The target is the B5 domain of the phenylalanine--tRNA ligase beta subunit from Chlorobium chlorochromatii: ADLQLLALRPERTNKLLGTALSGEQMVELLERIGFRCVEQTTEQLLFAVPSFRVDVTAEIDLIEEVARLYGYNAIES

The starting binder is a nanobody (VHH) of 118 residues: EVQLVESGGGLVQPGRSLTLSCAASGFTLSDDIMGWYRQAPGKQRELVAAIVGGTTFYADSVKGRFTISRDNAKNSIYLQMNSLRPEDTALYYCARIIERRRGFSKVWGQGTQVTVSS

Here is the predicted structure of the unmutated complex.
Amino acid sequence: ADLQLLALRPERTNKLLGTALSGEQMVELLERIGFRCVEQTTEQLLFAVPSFRVDVTAEIDLIEEVARLYGYNAIES
Amino acid sequence: EVQLVESGGGLVQPGRSLTLSCAASGFTLSDDIMGWYRQAPGKQRELVAAIVGGTTFYADSVKGRFTISRDNAKNSIYLQMNSLRPEDTALYYCARIIERRRGFSKVWGQGTQVTVSS
Repeated sequence: ADLQLLALRPERTNKLLGTALSGEQMVELLERIGFRCVEQTTEQLLFAVPSFRVDVTAEIDLIEEVARLYGYNAIES
Repeated sequence: EVQLVESGGGLVQPGRSLTLSCAASGFTLSDDIMGWYRQAPGKQRELVAAIVGGTTFYADSVKGRFTISRDNAKNSIYLQMNSLRPEDTALYYCARIIERRRGFSKVWGQGTQVTVSS
């Protein structure tokens, strides 16, 4: 199976979610569930998508994963 | 033994096009993440485009103007740069992006200069 790449924009993600997470925090959250950060720029995070995550094909799918993981962390605090 | 050699840079006028080439030796690039980065004077090196398998990525600043491609038979990648602007002036690097346990590491070429000026 081919490795897929998807970009995530931290500023856009925070605007959509109403959060103030840093890019580093977003990387930490997503790497816990198998995404691998290939590159971090000022405006974008580039992730390699695990081949078994066929359901993650667009930035909005990554944003949903961040939202889920952030909500889980908030419940556990 | 592992080498990446960029070529195709030069001085061009705004609005013109260039094609950069990166020939790989010492490894087969077909399964690797390959990228083009650029570094303008006084700025940090930034990812411009990447390719792995059939998937590509482009930085927002070049999307729609630049196209990365791969030719497995020539063990090479290319960057087609259209509608060049003065802000595209930079030293352009080919990179092999290698998955490691804790992230990714890069093997760099020597770079090829692109200067966009009247």

Numbering runs sequentially along each chain and follows no antibody scheme. All structures and binding outcomes here are computational estimates, and none has been measured.

The site lies mostly on the target's strands. The binder's CDR1 and CDR2 loops cover a largely hydrophobic patch of target Leu3, Leu5, Ala7 and Leu46, while CDR3 lies along target Arg36, Cys37 and Val38. Beside them, target Glu39 meets the binder's framework. Each candidate is built on the best design so far, called the template, and compared with it.

## Position 59 in CDR2

If Ala59Thr were the only difference from the starting template, would binding remain the same? Yes, it is predicted to stay about the same. Alanine only grazes target Gln44, and so does threonine. The added hydroxyl and methyl groups find no new partner on the target, and the template keeps Ala59.

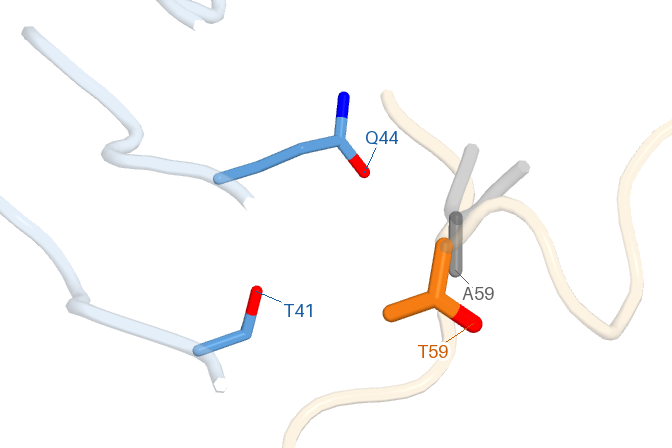
Ala59Thr near target Thr41 and Gln44, with the old side chain in gray, the new one in orange and target residues in blue. The close-ups each come from a single predicted structure, whose polar contacts are dashed; the text counts only contacts that most of the models share.

## Position 104 in CDR3

Would Phe104Ile help or hurt the interaction? It is predicted to hurt badly. The binder's Phe104 rests against target Arg36, Cys37 and Val38, and a shorter, branched isoleucine probably cannot cover that stretch as a flat ring does. The candidate cannot be placed reliably on the target, however, so its contacts are unknown. Phe104 stays.

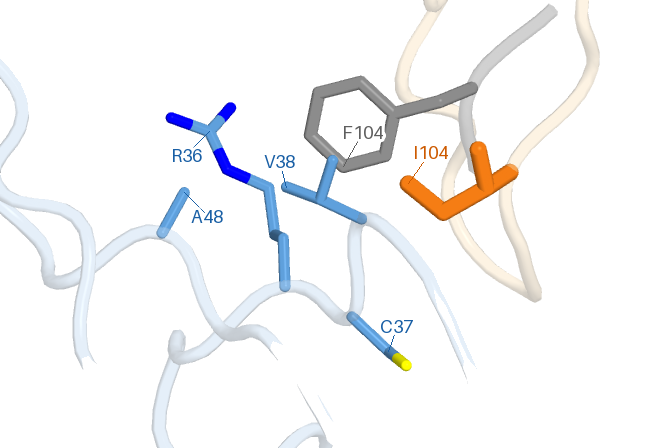
Phe104Ile with target Arg36, Cys37, Val38 and Ala48.

## Position 55 in CDR2

How would Thr55Ser change the binder's engagement with the target? It strengthens the predicted engagement. Threonine sits against target Gln4 and Leu5. Serine keeps the Gln4 contact and forms a hydrogen bond to the backbone of Leu5, perhaps because it fits more easily beside the strand without the methyl group. Ser55 joins the template.

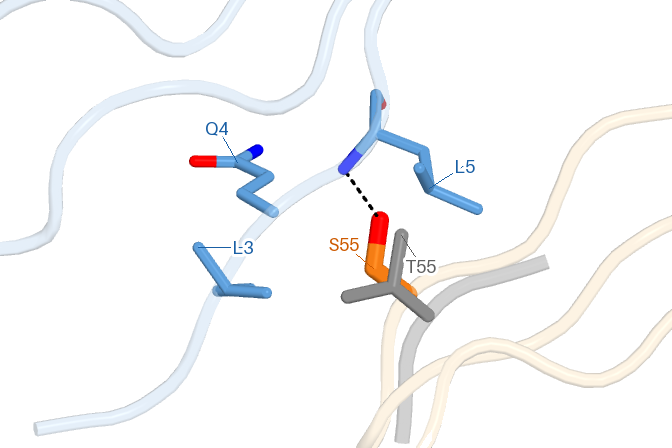
Thr55Ser beside target Leu3, Gln4 and Leu5.

## Position 97 in CDR3

Could Ile97Phe give the binder a tighter hold? Yes, the computed hold is tighter. Both side chains lean on target Val38, but with phenylalanine in place, binder Ile33 also reaches Val38 and binder Phe57 reaches target Leu5. Binder Asp60 is also no longer close to the like charge of target Glu43. The larger ring may settle the whole interface into a better fit, and Phe97 is carried forward.

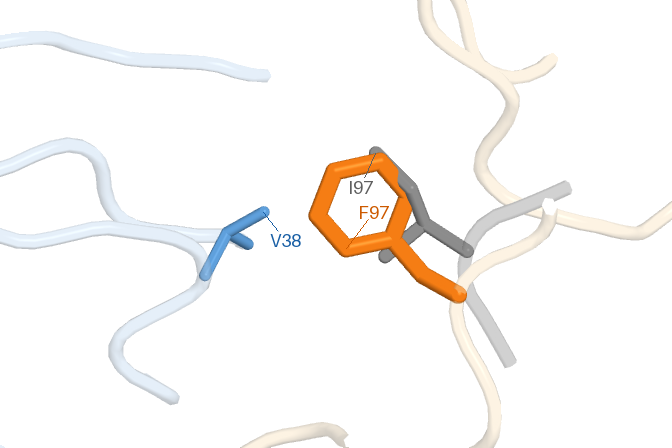
Ile97Phe next to target Val38.

## Threonine at position 55

Is the reversal Ser55Thr affinity-enhancing, affinity-reducing or neutral? It is predicted to reduce affinity. This time threonine makes the same contacts as serine, touching target Gln4 and hydrogen bonding to the Leu5 backbone, so that bond alone cannot explain serine's advantage.

The differences lie elsewhere: binder Phe57 loses target Leu5, and binder Asp60 is again near target Glu43. The extra methyl group may nudge how the binder sits. The template keeps Ser55.

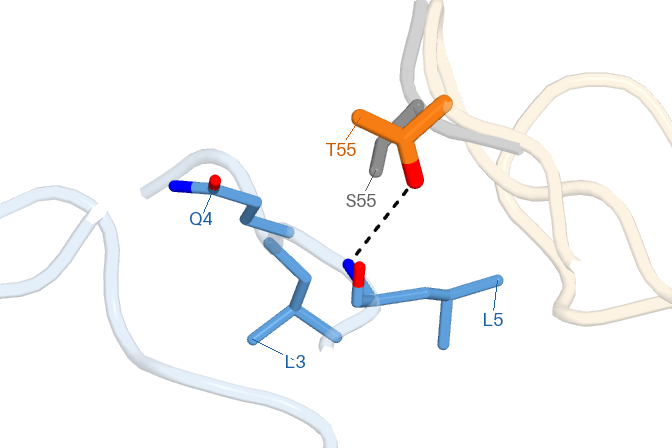
Ser55Thr beside target Leu3, Gln4 and Leu5.

## Position 101 in CDR3

If Arg101Val were the only change to the template, would binding remain the same? Yes, the modelled binding is much the same. Either residue only brushes target Arg36, which suggests that the long, positive side chain matters little here. The change is not adopted.

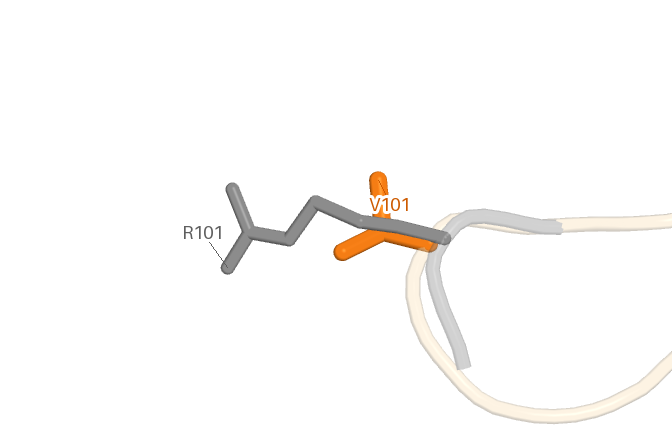
Arg101Val, with no target residue close enough to be drawn.

## Position 33 in CDR1

Would Ile33Val help or hurt? Neither, really, according to the prediction. Isoleucine presses on target Val38, whereas valine, a carbon smaller, only skims Val38 and Leu3. Meanwhile, binder Gly103 gains a backbone hydrogen bond to target Glu31, and binder Phe104 reaches target Ala48. The gains may offset the loss, and Ile33 remains.

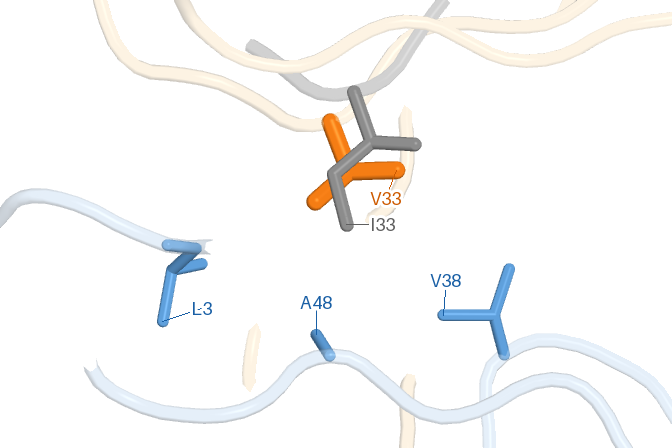
Ile33Val among target Leu3, Val38 and Ala48.

## Position 51 in CDR2

How would Ile51Pro alter engagement with the target? It greatly weakens the computed engagement. Neither residue makes more than glancing contact with target Leu5, yet the binder now docks differently. Proline restricts the backbone and lacks the amide hydrogen used in strand pairing, so it plausibly distorts the support for CDR2. The template keeps Ile51.

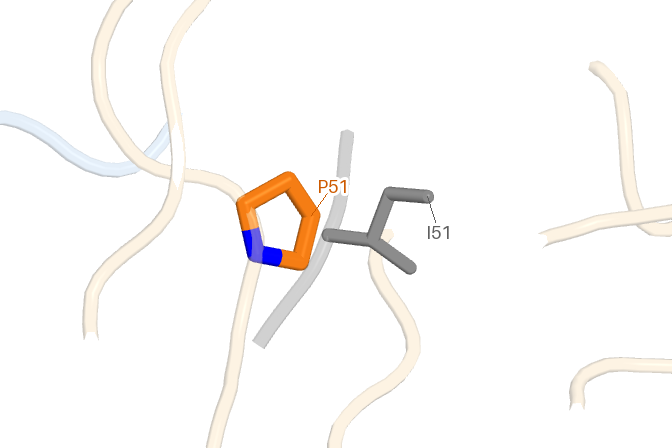
Ile51Pro, with the old binder laid onto the new pose and no target residue near enough to be drawn.

## Position 57 in CDR2

Could Phe57Trp tighten the binder's hold? No, the hold is expected to stay similar. Phenylalanine nestles among target Leu5, Ala7, Gln44 and Leu46. Tryptophan still covers both leucines, but trades the packing against Ala7 and Gln44 for a hydrogen bond to Gln44. That looks like an even exchange, and Phe57 stays.

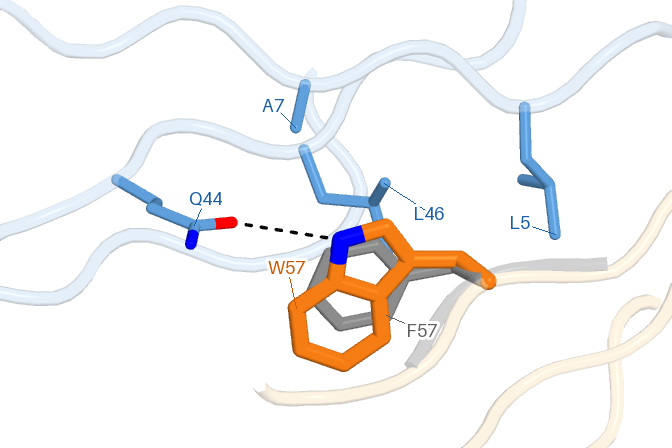
Phe57Trp with target Leu5, Ala7, Gln44 and Leu46.

## Position 52 in CDR2

Does Val52Thr enhance affinity, reduce it or leave it alone? It reduces the predicted affinity. Valine lies against target Leu3 and Leu5. Threonine keeps those contacts and adds a hydrogen bond to the Leu3 backbone, while binder Ser55 gains packing against Leu5.

The two side chains have nearly the same shape, but threonine has a hydroxyl in place of a methyl. Taking that hydroxyl out of water and putting it beside leucines probably costs more than the new bond repays. Val52 is retained.

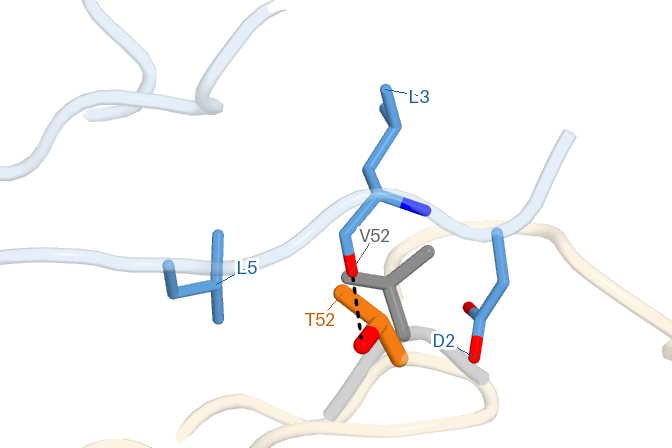
Val52Thr near target Asp2, Leu3 and Leu5.

## Positions 31, 54, 101 and 104

If Asp31Tyr, Gly54Ser, Arg101Val and Phe104Tyr were made together, would binding remain the same? No, it is predicted to increase. Binder positions 31 and 54 have no lasting contact with the target before or after. Val101 makes a backbone hydrogen bond to target Arg36, which Arg101 only brushes. Tyr104 keeps the ring's contacts with target Arg36, Cys37 and Val38 and adds Ala48, and the backbone of binder Gly103 bonds to target Glu31.

A better seated CDR3 is a plausible explanation, but no single change can take the credit. Arg101Val alone is computed to be neutral, and the others are not tried separately. All four enter the template.

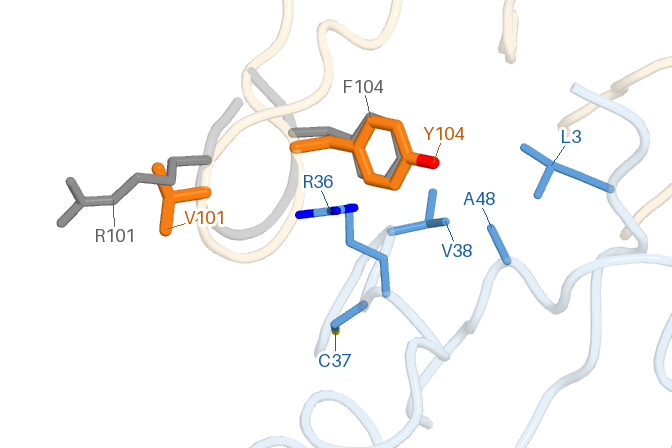
Phe104Tyr and Arg101Val with target Leu3, Arg36, Cys37, Val38 and Ala48.

## Position 52 on the updated template

Would Val52Thr help or hurt in this new setting? It hurts the modelled interaction again. Threonine keeps valine's contacts with target Leu3 and Leu5 and forms hydrogen bonds to target Asp2 and the Leu3 backbone. Binder Gly53 and Ser54 bond to Asp2 as well.

However, binder Ile33 loses its packing against Leu3, and binder Phe57 loses Leu5. Polar bonds near the end of the target chain seem to be poor compensation for disturbing the hydrophobic patch. Val52 stays.

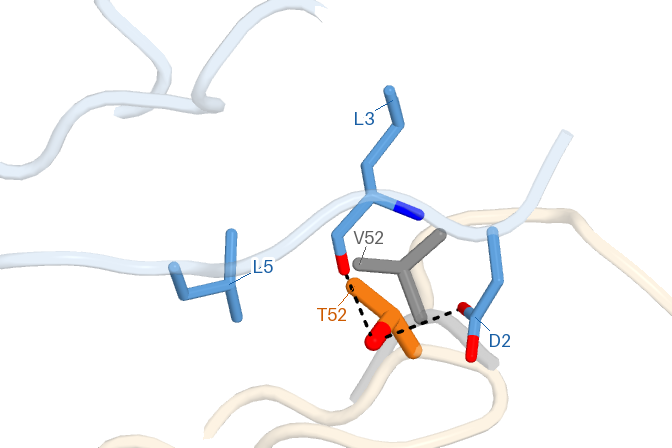
Val52Thr on the updated template, beside target Asp2, Leu3 and Leu5.

## Position 103 in CDR3

What would Gly103Ser do to the binder's engagement? It is predicted to weaken it. Glycine's backbone hydrogen bond to target Glu31 disappears, and serine makes no stable contact in its place. Binder Arg100 also loses its backbone bond to target Arg36. Glycine can adopt backbone angles that other residues resist, so even a small side chain may reshape this loop. The template keeps Gly103.

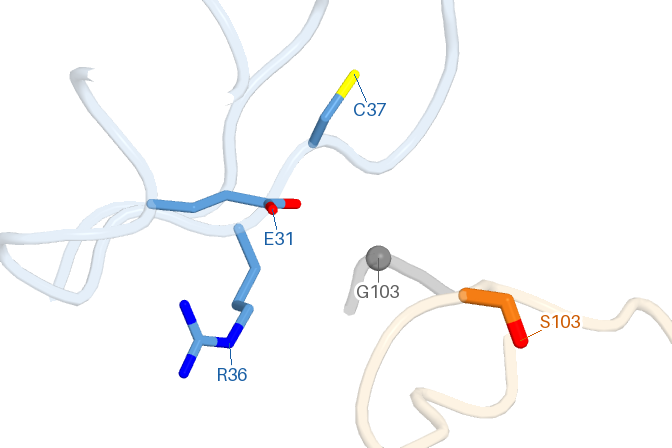
Gly103Ser near target Glu31, Arg36 and Cys37.

## Methionine at position 104

Could Tyr104Met give the binder a firmer hold? No, the computed hold is looser. Methionine still touches target Arg36 and Val38 but gives up Cys37 and Ala48, and binder Phe57 slips off target Leu5. Taken with the isoleucine result, this suggests that the site needs the breadth of an aromatic ring as well as hydrophobicity. Tyr104 remains.

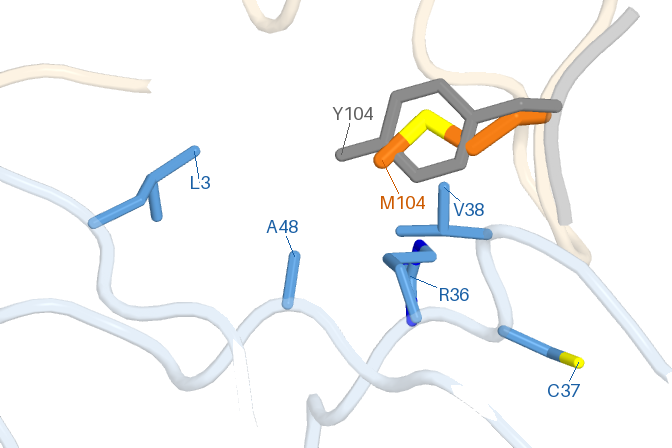
Tyr104Met with target Leu3, Arg36, Cys37, Val38 and Ala48.

## Positions 56, 101, 102 and 103

Is the combination of Thr56Asp, Val101Ile, Arg102Leu and Gly103Lys affinity-enhancing, affinity-reducing or neutral? It is predicted to reduce affinity sharply. Binder position 56 hardly meets target Leu5 with either residue. Ile101 and Lys103 lose the backbone hydrogen bonds to target Arg36 and Glu31, respectively, and merely graze Arg36. Leu102 stays faintly in touch with Arg36 but lacks arginine's light contacts with the acidic target residues Glu28 and Glu31.

Losing Gly103 is a reasonable suspect given the serine result, although this candidate cannot separate the four effects. None of the changes is kept.

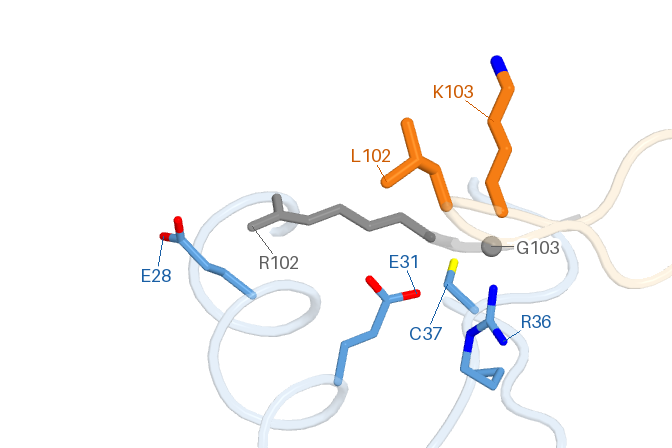
Arg102Leu and Gly103Lys near target Glu28, Glu31, Arg36 and Cys37.

## Asparagine at position 52

If Val52Asn were the only difference from the template, would binding remain the same? No, it is expected to fall steeply. Asparagine still touches target Leu5, but replaces valine's packing against Leu3 with a hydrogen bond to its backbone. Binder Ile33 also loses Leu3, and binder Phe57 loses Leu5. As with threonine, a polar group appears ill suited to these leucines, and asparagine gives up valine's shape too. Val52 stays.

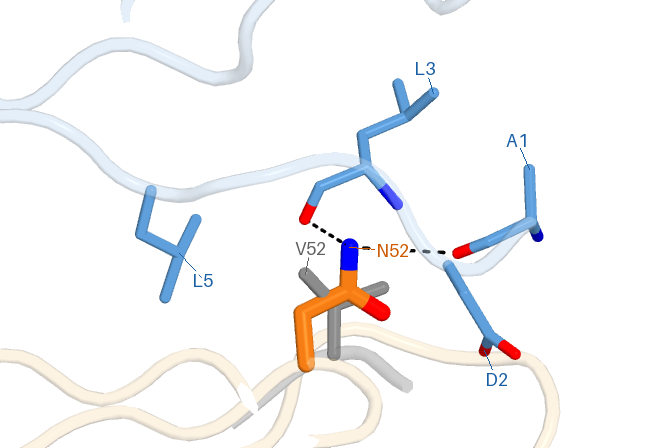
Val52Asn beside target Ala1, Asp2, Leu3 and Leu5.

## The resulting design

The best design overall has this sequence: EVQLVESGGGLVQPGRSLTLSCAASGFTLSYDIMGWYRQAPGKQRELVAAIVGSSTFYADSVKGRFTISRDNAKNSIYLQMNSLRPEDTALYYCARFIERVRGYSKVWGQGTQVTVSS

It carries Asp31Tyr, Gly54Ser, Thr55Ser, Ile97Phe, Arg101Val and Phe104Tyr. It is predicted to bind far better than the starting nanobody, and its interface is modelled with confidence.

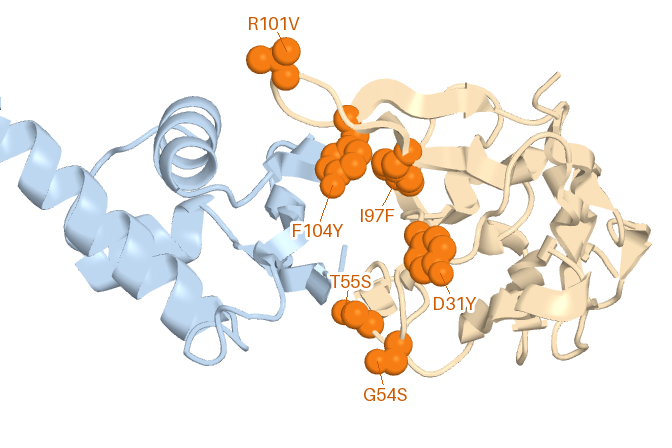
The whole final complex, with the target in pale blue, the binder in pale orange and the side chains that differ from the start as orange spheres.

## What this target wants from a binder

The predictions favor hydrophobic cover over the target's strands. On the binder, that means Val52 against target Leu3 and Leu5, isoleucine or valine at 33, phenylalanine or tryptophan at 57, and phenylalanine over isoleucine at 97, facing target Val38. At 55, serine is preferred to threonine beside the target's backbone.

In CDR3, they favor an aromatic ring at 104 and glycine at 103, in a loop whose backbone bonds to target Arg36 and Glu31. Salt bridges link binder Glu99 to target Arg36 and binder Lys106 to target Glu39, which also meets binder Tyr37 and Leu47, although no candidate tests these binder positions.

The predictions argue against polar residues at 52, proline at 51, a side chain at 103, and isoleucine or methionine at 104. Around the target's leucines in particular, they favor preserving nonpolar packing over adding hydrogen bonds at its expense.